Researcher: The target is a 3'-5' exoribonuclease from Salmonella enterica: MTDVFVYVFPLSKKTNAAPACFSAVFFDGLQGGFGNDFYIQVDVESSRQAGLDVSQELLRAAMKSGANGNSVFSGENRCSLRLALHALLGFLFVKPETAALKTSPDSLRIWTNSPSIMSAALQCFGLDEKWNVHPLDFQTIVTAGDLLGLKEPNFSSTEPVEIAREHATYLAELLHRLNQKKRLSVVK

The starting nanobody, numbered sequentially, is: QVQLQESGGGLVQAGGSLRLSCAASGRIFGIYVTGWFRQAPGKEREFVTAITPNGDFTNYADSVKGRFTISRDNAKNTAYLQMNSLKPEDTAVYYCAGVGSRGHGDSKPTLYWGQGTQVTVSS

Folding the sequences together gives this model.
């Protein structure tokens, strides 16, 4: 699979918002199937120390939702921002069984709900230098989907991996429709 | 379950060197990152370094850049921390950490911690 959606849960409305978690799912843009997925919670204080922005209002709201068992702050698996970003890069590019690359970096398409938040986080530690593919903005795809007659997406999940799956599903539908239009563009 | 075991800590004079090891055992489906953290008495645990399995993404805390080197031996599921030019302020308990999958298709990688190894740097 050469497509992956990375969902970033923001803790502010700013472009340098601290991520509360990352989730990701590989998917097949033509067949619509899912591959491996990923989820990691980020320690908020490590993000503050790195200079990322945290809204106390959003943090309090996110912490209160944790009482329902679906919080991005629940559990014992919170990682420092540095460790979480390295784990994400390892998930995106490396087969953990062999340490080999999963695919050519040039062939991997990385989609996200927030390229600015991903870039700001990577730049805190100079990790953007290893970033071979610029993340593609999901909101741009929603605009293209509207032009192709797709319904505006209505995402319902509060689980970060399922949120990533919902976004990937929309992308797969868009890519499927684009492939159909390419076939119909043959001169008659 | 993955278990992480540190070794190689001890007492060393300032300017000396130590090499720490972090051996992973148990069922290991895949580790996305291995790292080292340290905690001095009365201080919070702090990041030291991290490495991905292929070595392409490494990072070091500013306080250890140029003195510490992380490496891996994937055949042994072991990470190493070479610590050179040690200073008294490097005195801490050093913890190995890993983020990895508990099994094929596991969507929630687990953060694993070792038990820690003491490093003491004397003046």
């Amino acid at each position: 699979m050469t497509d992956v959606f990375v969902y970033v849960f923001p803790l502010s409305k700013k472009t340098n918002a601290a991520p509360a978690c990352f989730s990701a799912v590989f998917f097949d843009g033509l067949q619509g199937g899912f591959g491996n997925d990923f989820y990691i919670q980020v320690d908020v204080e490590s993000s503050r120390q790195a200079g990322l922005d945290v809204s106390q209002e959003l943090l309090r709201a996110a912490m209160k939702s944790g009482a329902n068992g679906n919080s991005v702050f629940s559990g014992e698996n919170r990682c420092s921002l540095r460790l979480a970003l390295h784990a994400l890069l390892g998930f995106l590019f490396v087969k953990p069984e062999t340490a080999a690359l999963k695919t050519s970096p040039d062939s991997l398409r990385i989609w996200t709900n927030s390229p600015s938040i991903m870039s700001a986080a990577l730049q805190c530690f100079g990790l953007d230098e290893k970033w071979n593919v610029h993340p593609l903005d999901f909101q741009t795809i929603v605009t293209a989907g509207d032009l192709l007659g797709l319904k505006e997406p209505n995402f319902s999940s509060t689980e970060p991996v399922e949120i990533a799956r919902e976004h990937a599903t929309y992308l797969a539908e868009l890519l499927h429709r684009l492939n159909q239009k390419k076939r119909l563009s043959v001169v008659k | 379950q993955v278990q992480l075991q540190e070794s190689g800590g001890g007492l060393v004079q300032a300017g000396g060197s130590l090499r720490l090891s972090c051996a992973a055992s148990g069922r290991i489906f895949g580790i996305y990152v291995t790292g080292w953290f340290r905690q001095a008495p009365g201080k919070e645990r702090e990041f030291v370094t991290a490495i991905t399995p292929n070595g392409d993404f490494t990072n070091y805390a500013d306080s250890v850049k140029g003195r510490f080197t992380i490496s891996r031996d994937n055949a042994k599921n072991t990470a190493y921390l070479q610590m050179n030019s040690l200073k008294p302020e490097d005195t801490a308990v050093y913890y190995c950490a890993g983020v990895g999958s508990r099994g094929h298709g596991d969507s929630k990688p687990t953060l694993y911690w070792g038990q820690g190894t003491q490093v003491t740097v004397s003046s």

Modeller: All structures and binding effects here are computational predictions, not measurements.

Researcher: What would you expect from N59F in CDR2? Asn59 has no dependable contacts, since the starting binder cannot be placed reliably.

Modeller: Expect weaker binding. The placement stays uncertain, so contacts cannot say why. The starting design remains the reference.

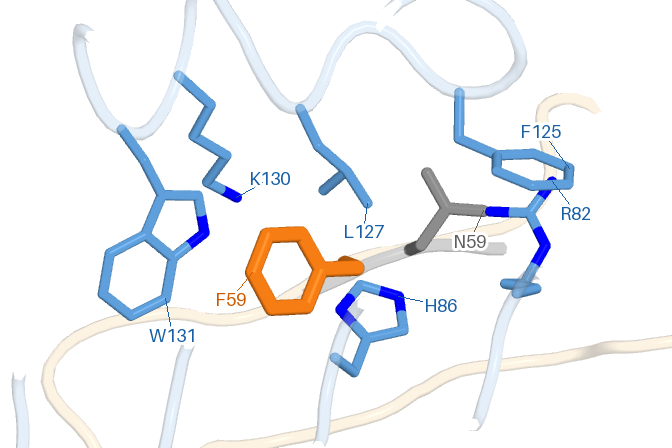
N59F near target Arg82 and His86, with the old side chain gray, the new one orange and target residues blue. Dashes in these pictures mark polar contacts in a single prediction; some don't hold up in repeat predictions, and the text doesn't count them.

Researcher: Does the binder do better with G30S, N54K, D106Q and P109L, spread across the three unplaced loops?

Modeller: No, it is predicted to bind worse, again without a settled position to interpret.

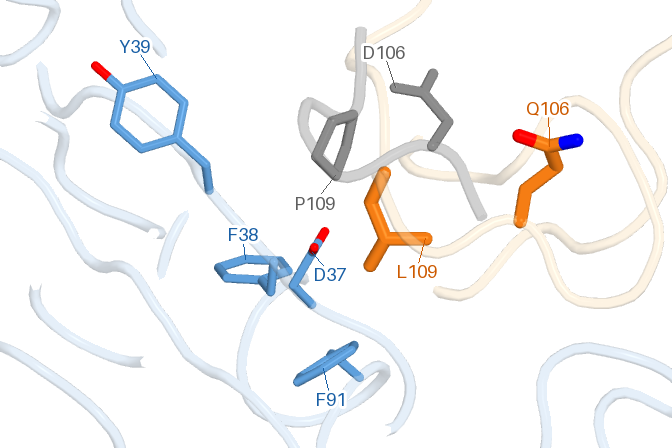
P109L and D106Q with target Asp37, Phe38 and Tyr39.

Researcher: Evaluate A50T, N54Y, F57Y and S107N, also at positions without known contacts: better, worse or equivalent?

Modeller: Worse, by prediction. No clear interface emerges, and we keep the reference.

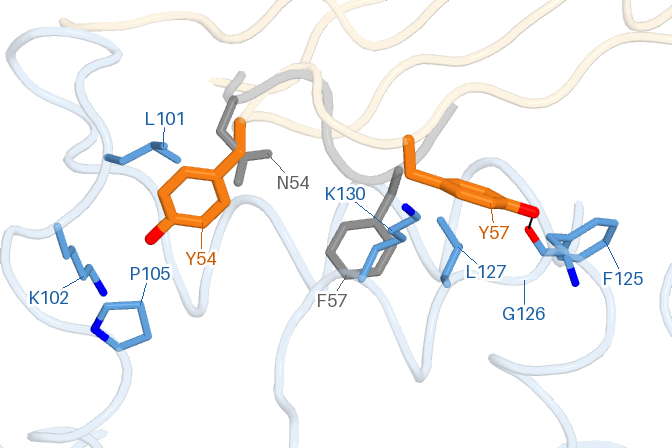
F57Y and N54Y near target Leu101 and Lys130, with the old binder laid onto the new pose.

Researcher: Do N54S and D56G, in the unplaced CDR2, reduce binding?

Modeller: No, predicted binding increases, and this becomes the reference. The binder now has a defined position, though Gly56 only grazes target Lys130 and Ser54 makes no lasting contact. The smaller residues may let the loop adopt a more suitable shape.

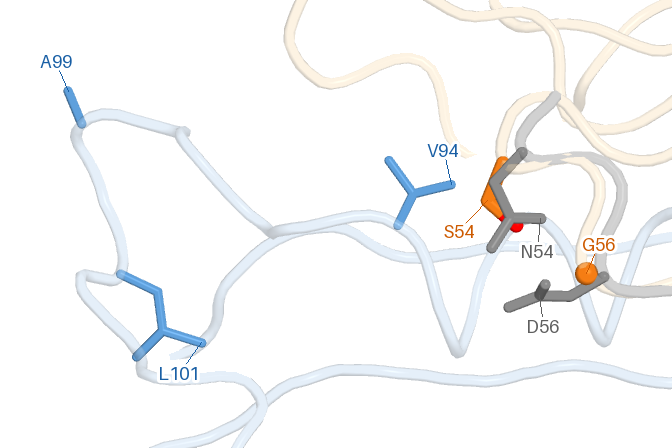
N54S and D56G with target Val94, Ala99 and Leu101.

Researcher: True or false: F57W, S107P, K108G and P109K strengthen binding. Phe57 rests on target Leu89, Phe93 and Lys130. Ser107 hydrogen-bonds to target Asp37 and Tyr39, while Lys108 and Pro109 lie against target Tyr39 and Phe38, respectively.

Modeller: False; modelled binding gets much weaker and the placement dissolves. Proline lacks a backbone NH, so it could disrupt the bonding at 107, but any of these substitutions might contribute.

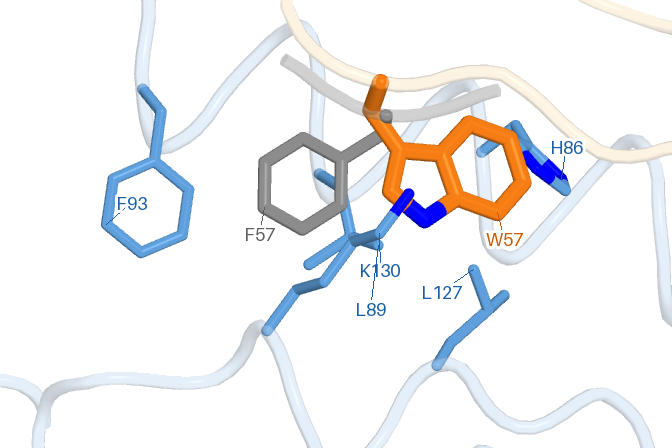
F57W near target Leu89, Phe93 and Lys130, with the variant laid onto the earlier pose.

Researcher: Might P53G, N59D and K108N bind more poorly? Pro53 has no stable contact. Asn59 hydrogen-bonds to target Arg82 and the Phe125 backbone and touches His86, while Lys108 leans on target Tyr39.

Modeller: No; they should bind far better, giving a new reference. Asp59 forms a salt bridge with target Arg82 and a hydrogen bond to His86. Gly53 skims target Val94 and Ala99, and Asn108 only brushes target Tyr39. The binder shifts, pairing Ser54's backbone with target Ala99 and drawing Phe57 off target Leu89 and Phe93. Charge pairing plausibly helps, though its share is not isolated.

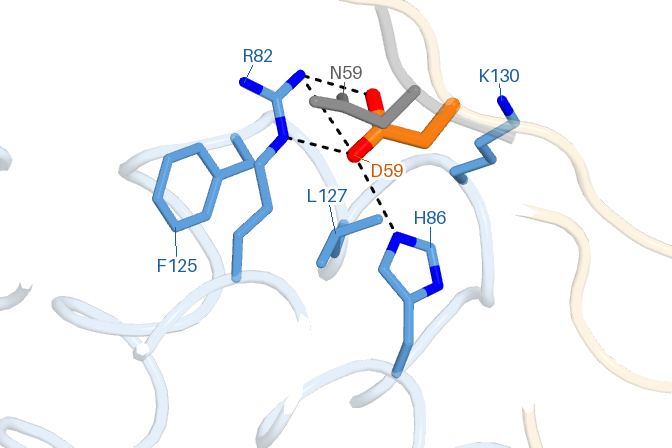
N59D with target Arg82 and His86.

Researcher: What would you expect from V33F? Val33, in CDR1, sits against Leu83, His86 and Ala87 of a target helix.

Modeller: Expect much weaker binding, with no reliable placement. A phenyl ring probably cannot fit where valine already meets the helix.

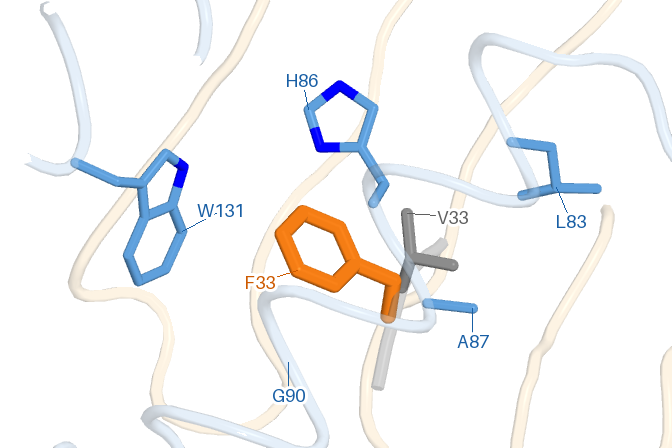
V33F with target Leu83, His86 and Ala87.

Researcher: Does it bind better with G53D? Gly53 lightly touches target Val94 and Ala99.

Modeller: No, far worse in the model, and the binder loses its defined position. Aspartate likely brings unwanted bulk and charge to a nonpolar spot.

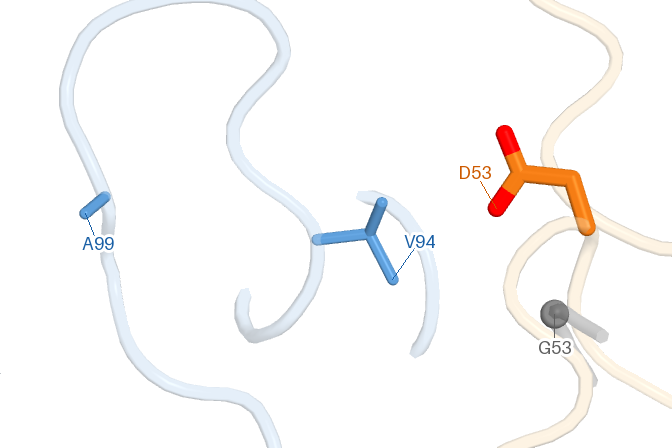
G53D with target Val94 and Ala99.

Researcher: Evaluate P109K alone. Pro109, in CDR3, rests on target Phe38.

Modeller: A better binder by prediction, and the new reference. Lys109 only grazes target Glu76 and Asn77, but Arg102 gains a salt bridge with target Asp37, and Thr110's backbone bonds to target Asn77. Releasing proline's constraint may let the loop settle.

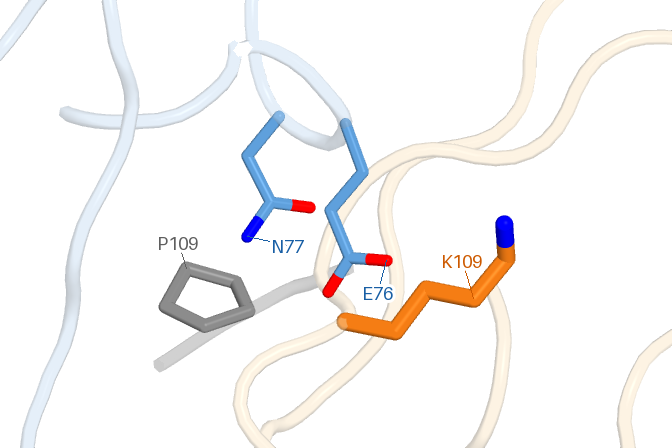
P109K near target Glu76 and Asn77, with the old binder laid onto the new pose.

Researcher: Do F57W, S101T and L111K reduce binding? Phe57 now contacts target Leu101, Lys130 and Trp131, and Ser101 brushes target Pro96. Leu111 lies against target Asn77 and Cys79, with a backbone bond to the former.

Modeller: Yes, predicted binding falls sharply and no clear placement survives. Tryptophan may crowd its site, or lysine may suit leucine's packing role poorly.

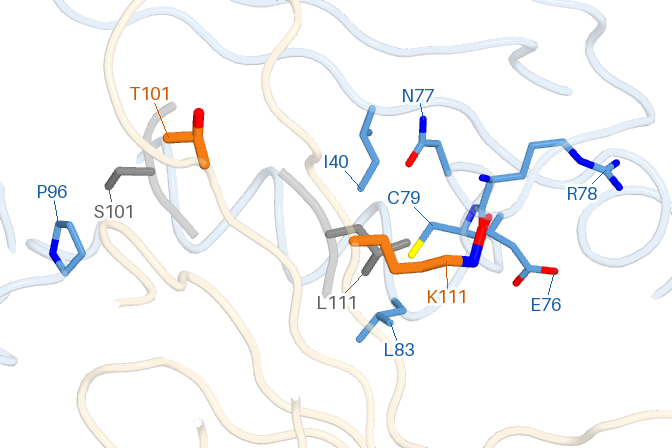
L111K and S101T with target Asn77, Cys79 and Pro96.

Researcher: True or false: D59N with G105Q strengthens binding. Asp59 holds target Arg82 and His86; Gly105 has no regular partner.

Modeller: False; computed binding is much weaker, and the position becomes uncertain. Neutral asparagine cannot keep the salt bridge, a likely cause, although Gln105 could also disturb CDR3.

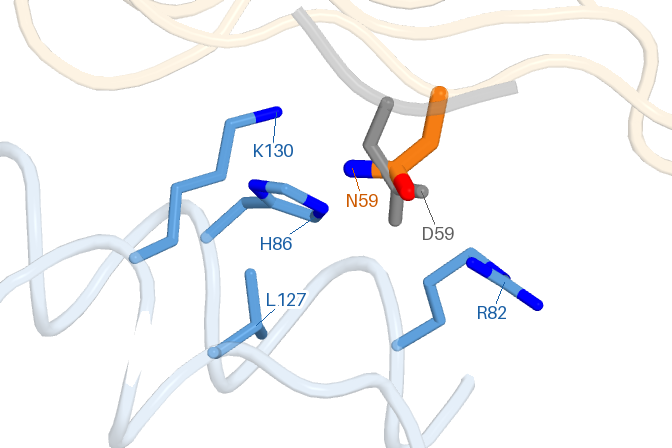
D59N with target Arg82 and His86.

Researcher: Might I28T, F57Y, D59N and H104G bind more poorly? Ile28 and His104 make no lasting contacts, Phe57 lies on target Leu101, Lys130 and Trp131, and Asp59 pairs with target Arg82.

Modeller: Yes, much poorer binding is expected, without a trustworthy placement. Sharing D59N with the previous step strengthens the suspicion that this charge matters.

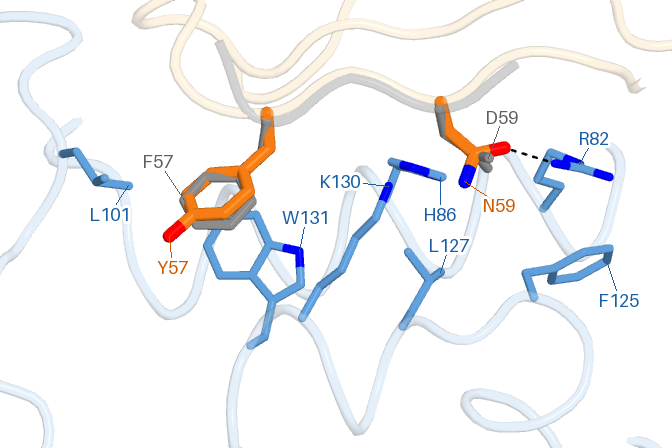
F57Y and D59N with target Arg82, His86, Lys130 and Trp131.

Researcher: What would you expect from I31R, T52V, F57R and S101P? Ile31 has no stable partner, Thr52 touches target Trp131, Phe57 covers target Leu101, Lys130 and Trp131, and Ser101 skims target Pro96.

Modeller: Expect stronger binding; this becomes the reference. Arg31 hydrogen-bonds to the backbone of target Pro96 and Glu97. Val52 nestles against target His86 and Trp131. Arg57 bonds to the target's Lys130 backbone while retaining contact with Trp131, and Pro101 still grazes target Pro96. Lys109 also gains a salt bridge with target Glu76. Arginine's reach toward backbone carbonyls may help, but the credit cannot be divided.

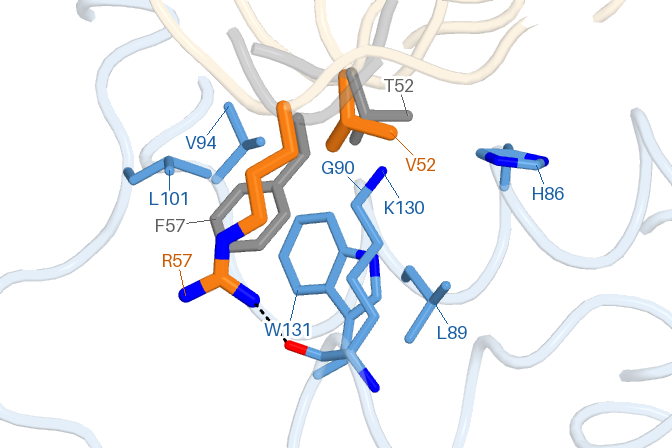
T52V and F57R with target His86, Lys130 and Trp131.

Researcher: Does it bind better with T58I? Thr58 bonds through its backbone to target Lys130.

Modeller: No, predicted binding is about the same, so Thr58 stays. Ile58 makes only glancing contact with target Lys130, suggesting the bond contributes little.

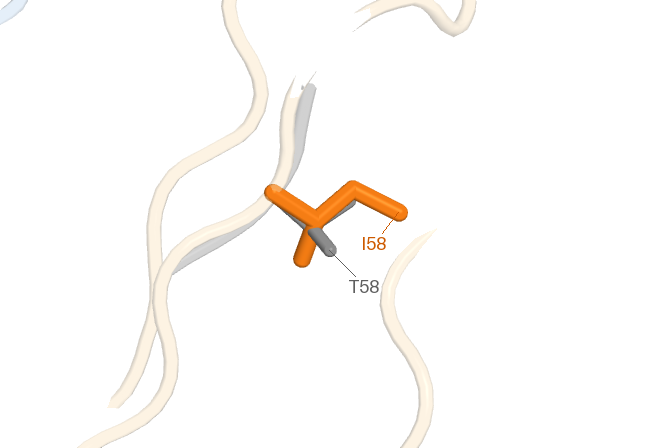
T58I, with no target residue close enough to be drawn.

Researcher: Evaluate V52F, G53A, R57S and P101Q. Val52 meets target His86 and Trp131, and Arg57 holds target Lys130 and Trp131. Gly53 brushes target Val94 and Ala99, and Pro101 brushes target Pro96.

Modeller: A worse binder, as modelled. Phe52 reaches target Leu89, Gly90, Val94, Leu101 and Trp131, and Ser57 hydrogen-bonds to target Lys130. Ala53 and Gln101 press on target Ala99 and Pro96, respectively. However, Ser54 stops packing on target Ala99, and Lys109's salt bridge disappears. The added bulk may displace useful contacts.

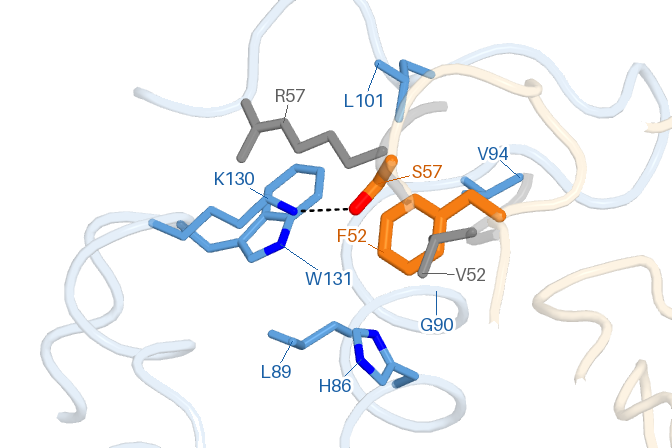
V52F and R57S with target His86, Leu89, Lys130 and Trp131.

Researcher: Do D59L and P101Y reduce binding? Asp59 engages target Arg82 and His86, while Pro101 just reaches target Pro96.

Modeller: Yes, greatly, in the prediction, and the placement is lost. Leucine offers neither charge nor side-chain hydrogen bonds, though the large tyrosine may share responsibility.

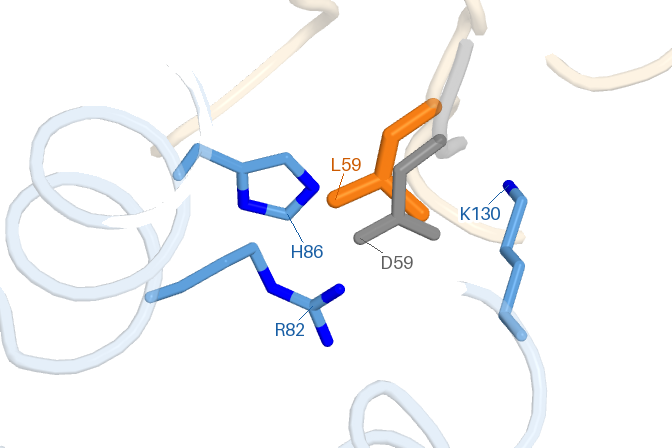
D59L with target Arg82 and His86.

Researcher: True or false: T110N strengthens binding. Thr110 rests on target Asn77 and bonds to it through the backbone.

Modeller: False; predicted binding is essentially unchanged, and the reference stands. Asn110 keeps that bond and adds others to target Asn77 and the Tyr39 backbone, while Lys109 stops packing on target Glu76. The new bonds may merely replace bonds to water.

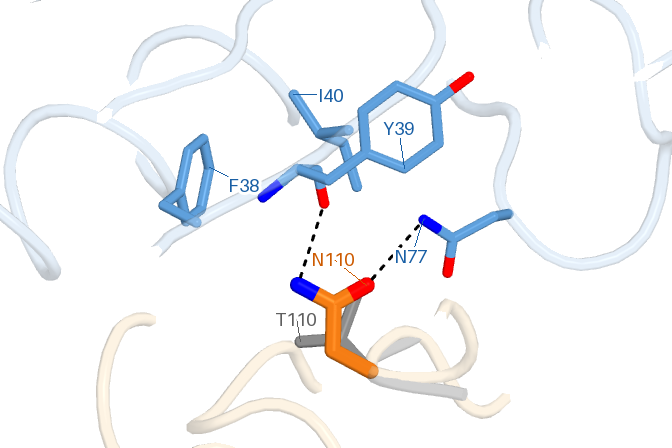
T110N with target Tyr39 and Asn77.

Researcher: Might A50F with S54K bind more poorly? Ala50 touches target His86, and Ser54 hydrogen-bonds to the target's Ala99 backbone.

Modeller: Yes, far poorer binding is expected. Phe50 spreads over target Arg82, Leu83 and His86, but Lys54 has no steady partner, and both Arg31's hydrogen bonds and Lys109's salt bridge vanish. The ring may push the binder away, or lysine may unseat CDR2.

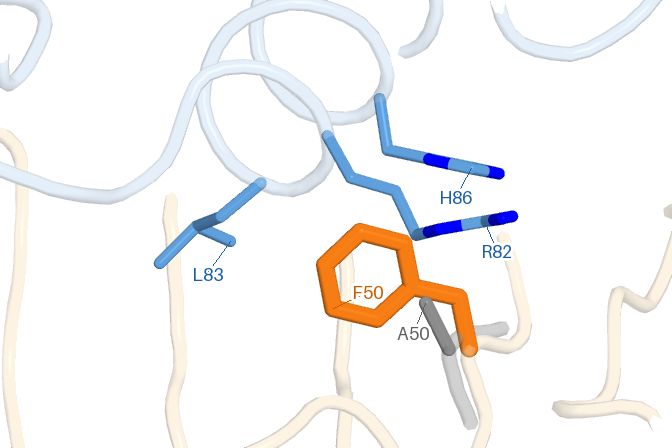
A50F with target Arg82, Leu83 and His86.

Researcher: Which design is best overall?

Modeller: The reference carrying I31R, T52V, P53G, N54S, D56G, F57R, N59D, S101P, K108N and P109K. It has a confidently modelled interface and far better predicted binding than the start.

Its sequence is: QVQLQESGGGLVQAGGSLRLSCAASGRIFGRYVTGWFRQAPGKEREFVTAIVGSGGRTDYADSVKGRFTISRDNAKNTAYLQMNSLKPEDTAVYYCAGVGPRGHGDSNKTLYWGQGTQVTVSS

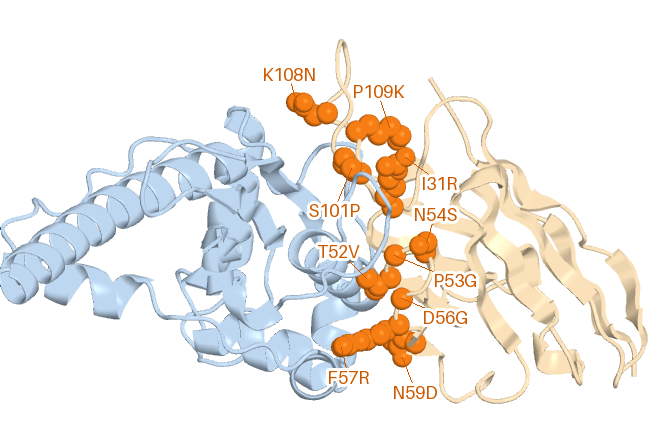
The final complex, with the target pale blue, the binder pale orange and side chains that differ from the start as orange spheres.

Researcher: What does this target want from a binder?

Modeller: The predictions favor compact nonpolar residues at binder positions 33, 50 and 52, against the target helix around His86, and an acid at 59 facing target Arg82. They favor glycine at 53 and serine at 54 beside target Ala99, and arginines at 31 and 57 reaching the target backbone. In CDR3, Arg102 and Lys109 complement target Asp37 and Glu76, while backbone bonds grip target Asn77 and Leu111 packs alongside. Positions 58 and 110 tolerate the substitutions tried.

The clearest things to avoid are an aromatic ring at 33 and an acid at 53. Neutralizing 59 or enlarging 50, 52 or 54 also looks unfavorable, though that evidence comes from combined substitutions. Extra contacts alone do not guarantee better predicted binding.